# Designing a minibinder against ribonuclease VapC

The target is ribonuclease VapC from the DPANN group.

Target sequence: MTLLLDTSVLIAIEKKEAHIKEKLNQIRKQHQTIPAISLITYTEMITGYKKREIKNQEKAIGFLNNFTFLPATKETATILANLKYTYDQKGNTPSLADLFIAAQAKEHHLTLITKDKDFERIDEIDKIILA

Starting binder sequence: DEEEEELLKLLSIVRPAAEAVEKAIKKVEKALKKKKKKGGGGENDPDYKLYKALKKQRKVLTDLWWDIYYNL

This is the structural model for those sequences.
């Protein structure tokens, strides 16, 4: 089972938050593949690098490229459409970005690791929500 | 800095190796699935032995990826 990391976790890693590193080390023992990131997470990280005008963007992107990148597919779109329909029917729809991440987690049978509590209500995916 | 650049270079070597092993695992899983339909693919089958060896290699490479990553 592969882990899917989102922006909130990647930022915590870049900030060297020790509790996040320790928790990831414990979790990874059950998951013996290189972690993945969604297309949305890749976009958000690069956007953040540009907005902050970080000195060494090429090195930061190099680290990001060492995760398994998940491209969008027609299957991604179909799962996303089904999730959006489901949550529109419930009357409290997560953001399209969150649903996209969930769609990729479902498509690839991944466990989402996130600090964002909004994912708690997305029942169709396996997830671990970190403090 | 220089240490981070060296760790990034190591990650760039380890990642494709882990991906190649994962692809090989998928191919062997497919072959074993076909053999099981025909009553084969047991513990003495060369494909089963290869599958087990590849899973061990995946663990080694993934552990190495994390060890390098944690030193960034």
């Amino acid at each position: 089972m592969t882990l899917l990391l989102d922006t909130s976790v990647l930022i915590a890693i870049e900030k060297k938050e020790a509790h996040i590193k320790e928790k990831l080390n414990q979790i990874r023992k059950q998951h013996q593949t290189i972690p993945a990131i969604s297309l949305i997470t890749y976009t958000e990280m690069i956007t953040g690098y540009k907005k902050r005008e970080i000195k060494n963007q090429e090195k930061a992107i190099g680290f990001l490229n060492n995760f398994t990148f998940l491209p969008a597919t027609k299957e991604t779109a179909t799962i996303l459409a089904n999730l959006k329909y489901t949550y529109d029917q419930k009357g409290n729809t997560p953001s399209l970005a969150d649903l996209f991440i969930a769609a990729q987690a479902k498509e690839h049978h991944l466990t989402l690791i996130t600090k964002d509590k909004d994912f708690e209500r997305i029942d169709e995916i396996d997830k671990i929500i970190l403090a | 800095d220089e240490e981070e650049e060296e760790l990034l270079k190591l990650l760039s070597i380890v990642r494709p190796a882990a991906e190649a092993v994962e692809k090989a695992i998928k191919k062997v899983e497919k072959a074993l699935k076909k053999k099981k339909k025909k009553g084969g693919g047991g513990e003495n089958d060369p494909d089963y032995k290869l599958y087990k060896a590849l899973k061990k290699q995946r663990k080694v490479l993934t552990d190495l990826w994390w060890d390098i990553y944690y030193n960034l």

Every structure and binding outcome below comes from computational prediction, with none measured by experiment.

Trial 1. E4Q/L8M changes two residues in the binder's first helix. The starting design, our first incumbent, cannot be placed reliably on the target, so neither Glu4 nor Leu8 has known partners. Predicted binding is essentially unchanged. The variant's position is just as uncertain, and both mutations are dropped.

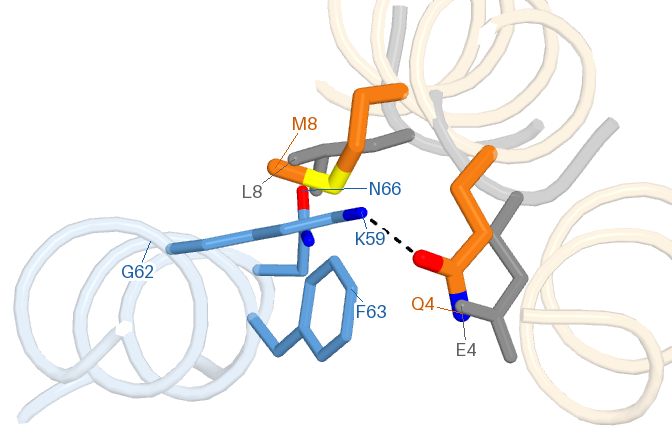
E4Q/L8M near target Lys59, Gly62, Phe63 and Asn66, with old side chains gray, new ones orange and target residues blue. These views use one predicted model apiece and draw its polar contacts as dashes; some don't hold up in repeat predictions, and the text doesn't count them.

Trial 2. Y70D replaces an aromatic ring near the end of the second helix with a small acid. Tyr70 likewise has no dependable contacts. The prediction comes out about level, the complex remains unsettled, and the incumbent stays.

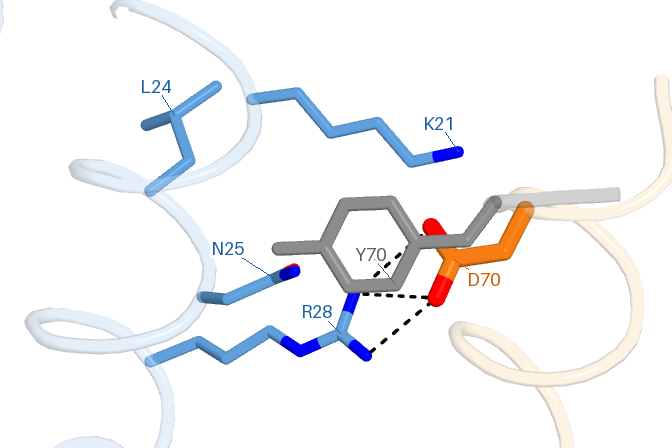
Y70D with target Lys21, Leu24, Asn25 and Arg28.

Trial 3. Y70L puts a branched hydrocarbon in place of the same tyrosine. Predicted affinity rises sharply, and this design becomes the incumbent. The binder now has a defined placement, with Leu70 against target Ile13 and its backbone hydrogen-bonded to target Lys21. A compact nonpolar side chain probably suits this spot better than charged aspartate or bulky tyrosine.

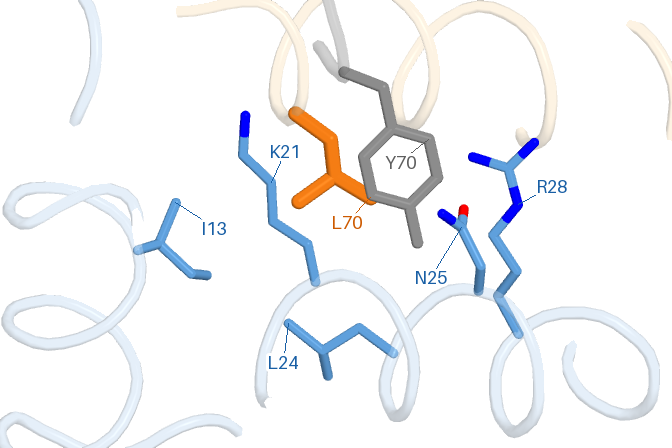
Y70L with target Ile13, Lys21, Leu24, Asn25 and Arg28.

Trial 4. L8Y enlarges Leu8, which lies against target Lys59, Gly62 and Phe63. The variant comes out behind in the prediction and is discarded. Tyr8 keeps only Phe63, and binder Glu4 loses its salt bridge to target Lys59, although new hydrogen bonds form elsewhere. The rigid ring may be too large to sit here without shifting the helix.

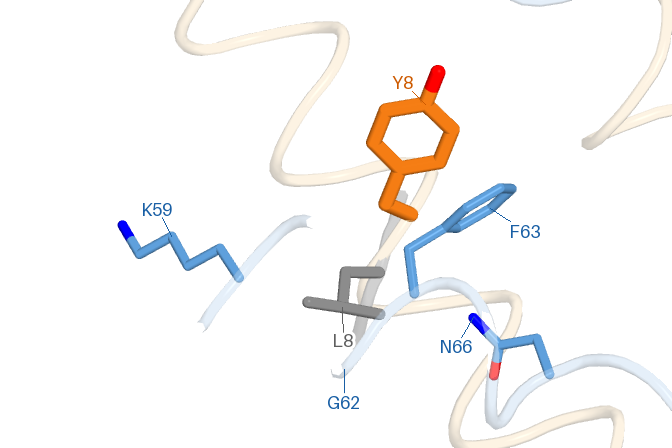
L8Y with target Lys59, Gly62, Phe63 and Asn66.

Trial 5. L8I/A18E swaps that leucine for its isomer and adds a charge at Ala18, which touches target Ile34. Computed binding goes down, so neither mutation is kept. Ile8 holds target Lys59 and Phe63 but loses Gly62. Glu18 still meets Ile34, while binder Arg15 no longer does. Isoleucine's different branching or an acid beside a hydrophobic residue could be responsible; the trial cannot separate them.

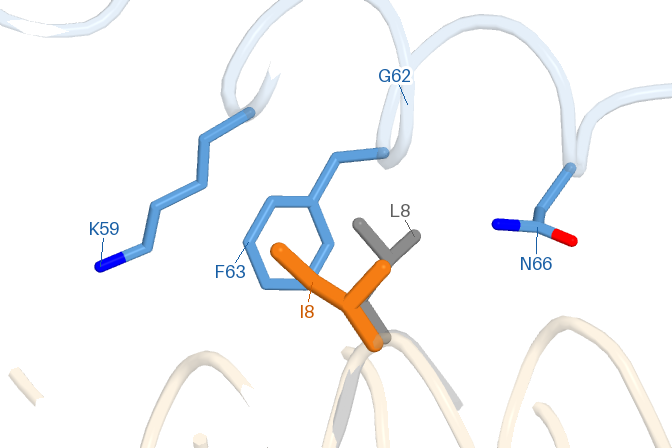
L8I with target Lys59, Gly62, Phe63 and Asn66.

Trial 6. S12N lengthens Ser12, a first-helix residue hydrogen-bonded to target Asn66. The variant comes out ahead in the prediction and takes over as incumbent. Asn12 keeps the bond, and binder Tyr69 gains contact with target Phe63. The longer amide, able both to donate and to accept, may meet Asn66 at a better angle.

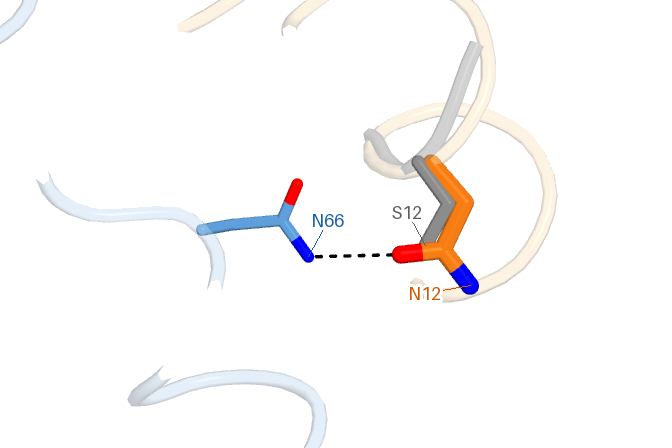
S12N beside target Asn66.

Trial 7. T62V exchanges a hydroxyl for a methyl in the second helix. Thr62 rests on target Gln32 and Thr33 and hydrogen-bonds to the backbone of Gln32. Computed binding holds about steady, and threonine stays. Val62 loses the bond but touches both residues, suggesting that shape matters more here than the hydroxyl.

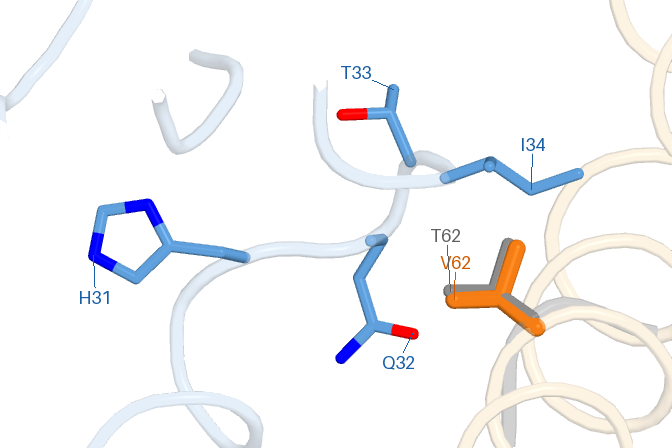
T62V with target His31, Gln32, Thr33 and Ile34.

Trial 8. R15F/Y69V alters both helices. Arg15 lies along target Ile34 and Asn66, hydrogen-bonding to the latter, while Tyr69 touches target Ile13, Phe63 and Phe67. Predicted affinity rises, and both mutations enter the incumbent. Phe15 spans target Ile34, Asn66, Phe67 and Thr68, whereas Val69 retains only Phe63. Binder Asp63 gains a salt bridge to target Arg28, and binder Asn71 a hydrogen bond to target Lys21. The new ring may cover this partly hydrophobic surface well, and the smaller valine may let the second helix settle, but neither mutation can be credited alone.

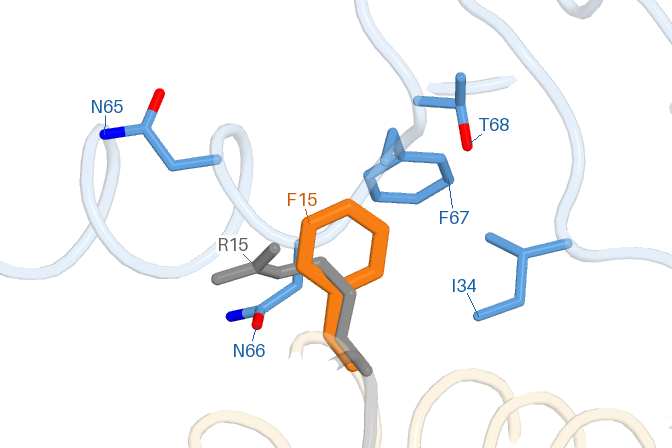
R15F with target Ile34, Asn65, Asn66, Phe67 and Thr68.

Trial 9. L8M offers a flexible, unbranched substitute for Leu8, which now contacts target Lys59 and Phe63. The prediction hardly moves, and leucine remains. Met8 touches only Phe63, as tyrosine did, so losing the Lys59 contact is unlikely by itself to explain trial 4. Methionine can probably adapt to a space that the ring could not.

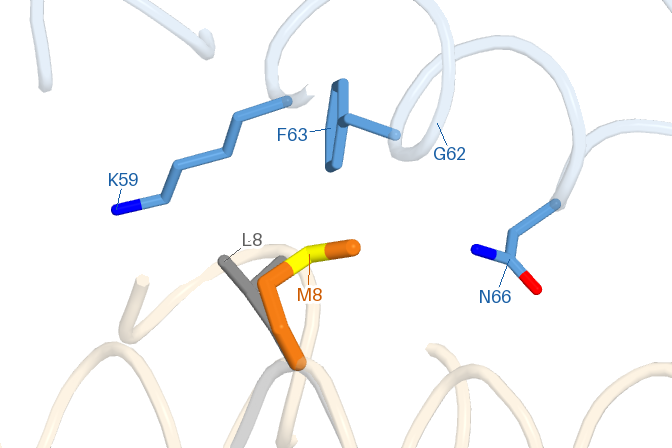
L8M with target Lys59, Gly62, Phe63 and Asn66.

Trial 10. T62V/W65H removes the hydroxyl facing target Gln32 and Thr33 again, and shrinks Trp65. This second-helix tryptophan covers target Ile34, Pro35, Asn66 and Phe67 and hydrogen-bonds to the backbone of Asn66. Predicted affinity falls, and the pair is rejected. Val62 behaves as before, while His65 keeps the backbone bond but packs against Ile34 alone. Since T62V was neutral in an earlier incumbent, the likelier cause is the loss of tryptophan's broad nonpolar face.

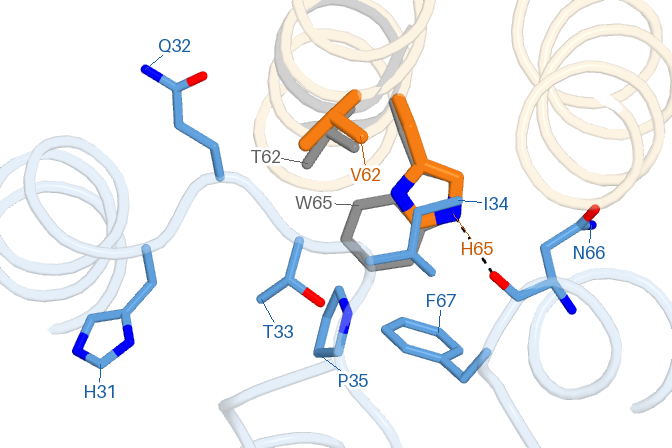
T62V/W65H with target His31, Gln32, Thr33, Ile34, Pro35, Asn66 and Phe67.

Trial 11. E6R reverses the charge of Glu6, a first-helix residue with no lasting target contact. Computed binding stays much the same, as does the incumbent. Arg6 finds no partner either, presumably because it faces solvent.

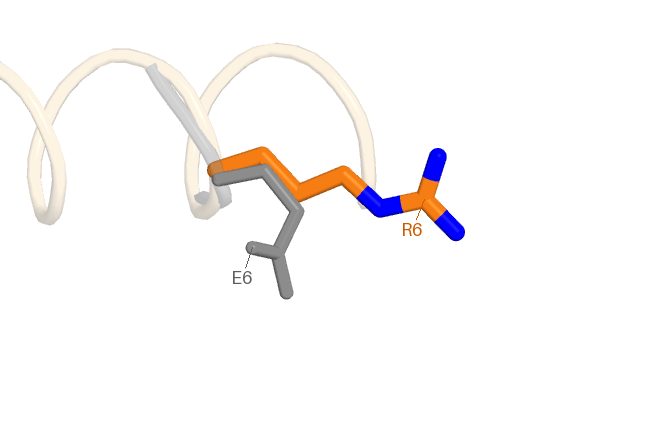
E6R, with no target residue close enough to draw.

Trial 12. E19M makes Glu19 nonpolar; this first-helix acid has no regular partner on the target. The two designs come out roughly even in the prediction, so glutamate is retained. Met19 does reach target Ile34, but the contact may be too peripheral to matter.

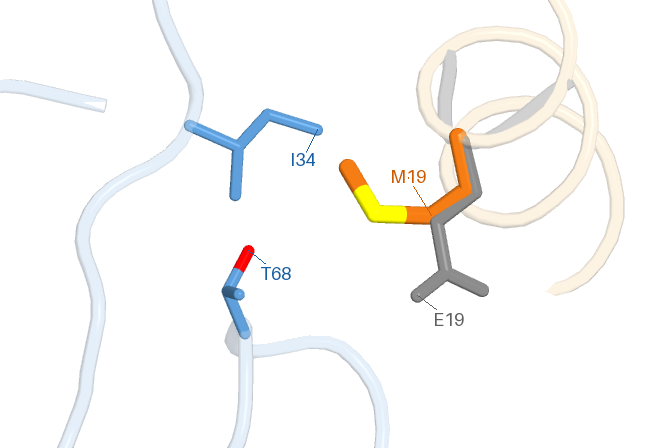
E19M with target Ile34 and Thr68.

Trial 13. E5D/K52E shortens Glu5, which grazes target Lys59, and reverses the charge of Lys52, which lies in the second helix without a consistent target contact. Predicted affinity shows no real change, and neither mutation is carried forward. Asp5 forms a salt bridge with target Lys59, while Glu52 remains unengaged. Exposed ion pairs often add little, because water already stabilizes both charges.

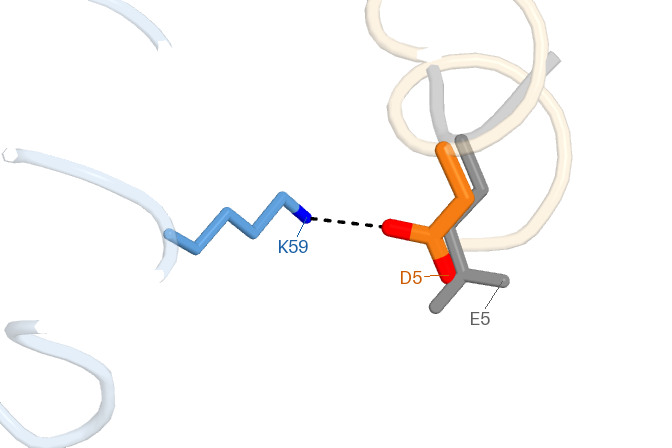
E5D beside target Lys59.

Trial 14. E22H replaces Glu22, a first-helix residue that only brushes target Thr33. The variant ties approximately with the incumbent in the prediction and is set aside. His22 lightly touches target Met1 and Thr33, and binder Glu19 gains a hydrogen bond to target Thr68. These contacts at the rim apparently contribute little.

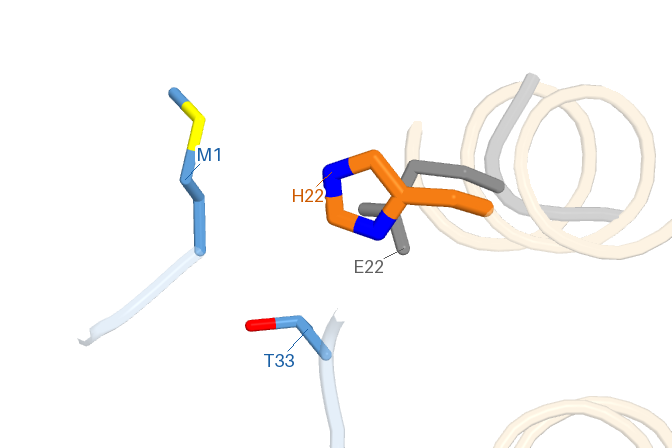
E22H with target Met1 and Thr33.

Trial 15. G40D adds an acid at Gly40, in the loop between the helices, where there is no persistent target contact. Computed binding is unmoved, and glycine stays. Asp40 also touches nothing on the target, consistent with a loop that serves mainly as a connector.

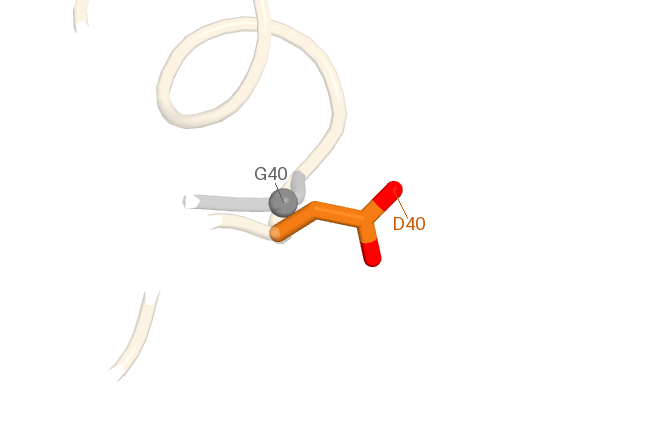
G40D, with no target residue near enough to show.

Trial 16. K27A trims Lys27, another first-helix residue without a stable target partner. No meaningful difference in predicted affinity follows, so the incumbent stands. Ala27 is equally out of contact, and alanine, like lysine, generally sits comfortably in a helix.

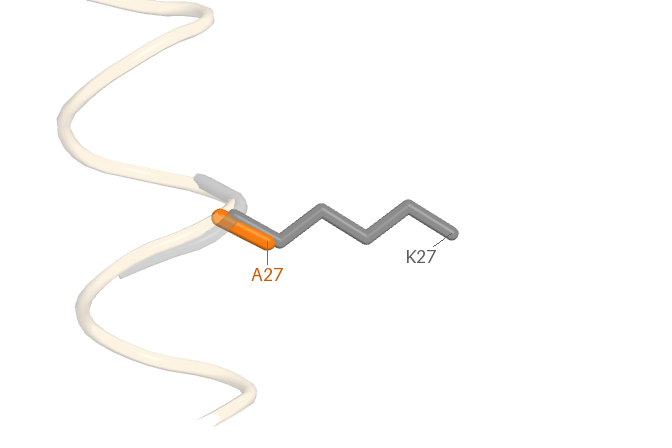
K27A, with no target residue in drawing range.

Trial 17. L70Y restores the original tyrosine in place of Leu70, which now nestles against target Lys21 and Leu24. Computed binding goes down, and leucine is kept. Tyr70 touches target Lys21, Asn25 and Arg28 and hydrogen-bonds to Lys21 and Asn25, but misses Leu24. Binder Asp63 and Asn71 also lose their hydrogen bonds to target Arg28 and Lys21, respectively. The longer ring seems to trade a hydrophobic fit for polar contacts that disturb its neighbors, in keeping with trial 3.

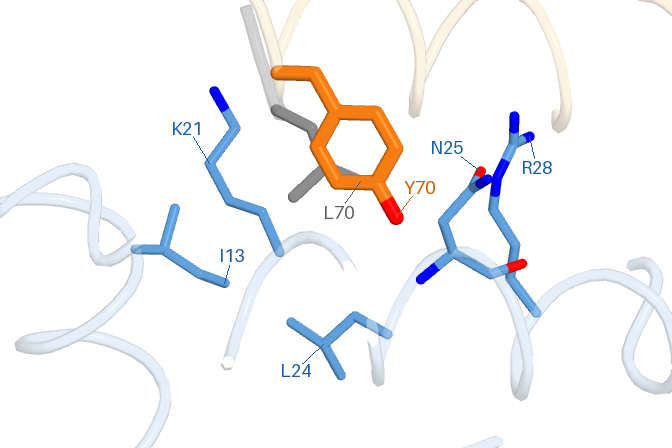
L70Y with target Ile13, Lys21, Leu24, Asn25 and Arg28.

The best design overall is the incumbent from trial 8, carrying S12N/R15F/Y69V/Y70L. It comes out far ahead of the start in the prediction, and its interface is modelled with confidence.

Final binder sequence: DEEEEELLKLLNIVFPAAEAVEKAIKKVEKALKKKKKKGGGGENDPDYKLYKALKKQRKVLTDLWWDIVLNL

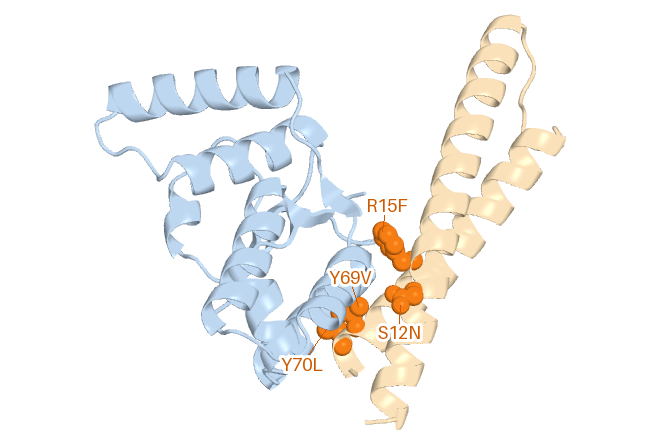
The final complex, with the target pale blue, the binder pale orange and side chains that differ from the start as orange spheres.

Against this target, the predictions favor nonpolar side chains of well-matched size on both binder helices. The clearest preference is leucine at binder position 70, beside target Lys21 and Leu24. Binder Trp65 and Phe15 spread large rings over target Ile34, Asn66 and Phe67, and binder Leu8, Leu11 and Val69 gather around target Phe63, though Phe15 and Val69 were tested only together. Position 8 accepts leucine or methionine, and position 62 threonine or valine.

Among polar residues, the predictions prefer asparagine to serine at binder position 12, opposite target Asn66. Binder Asp63 and Asp67 pair with target Arg28, which binder Trp66 also touches, but these three binder positions were never varied.

The predictions argue against tyrosine at binder positions 8 and 70, show no benefit from aspartate at 70, and disfavor the L8I/A18E pair and probably histidine at 65. Extra contacts at the rim and charge changes away from the interface leave computed binding about where it was.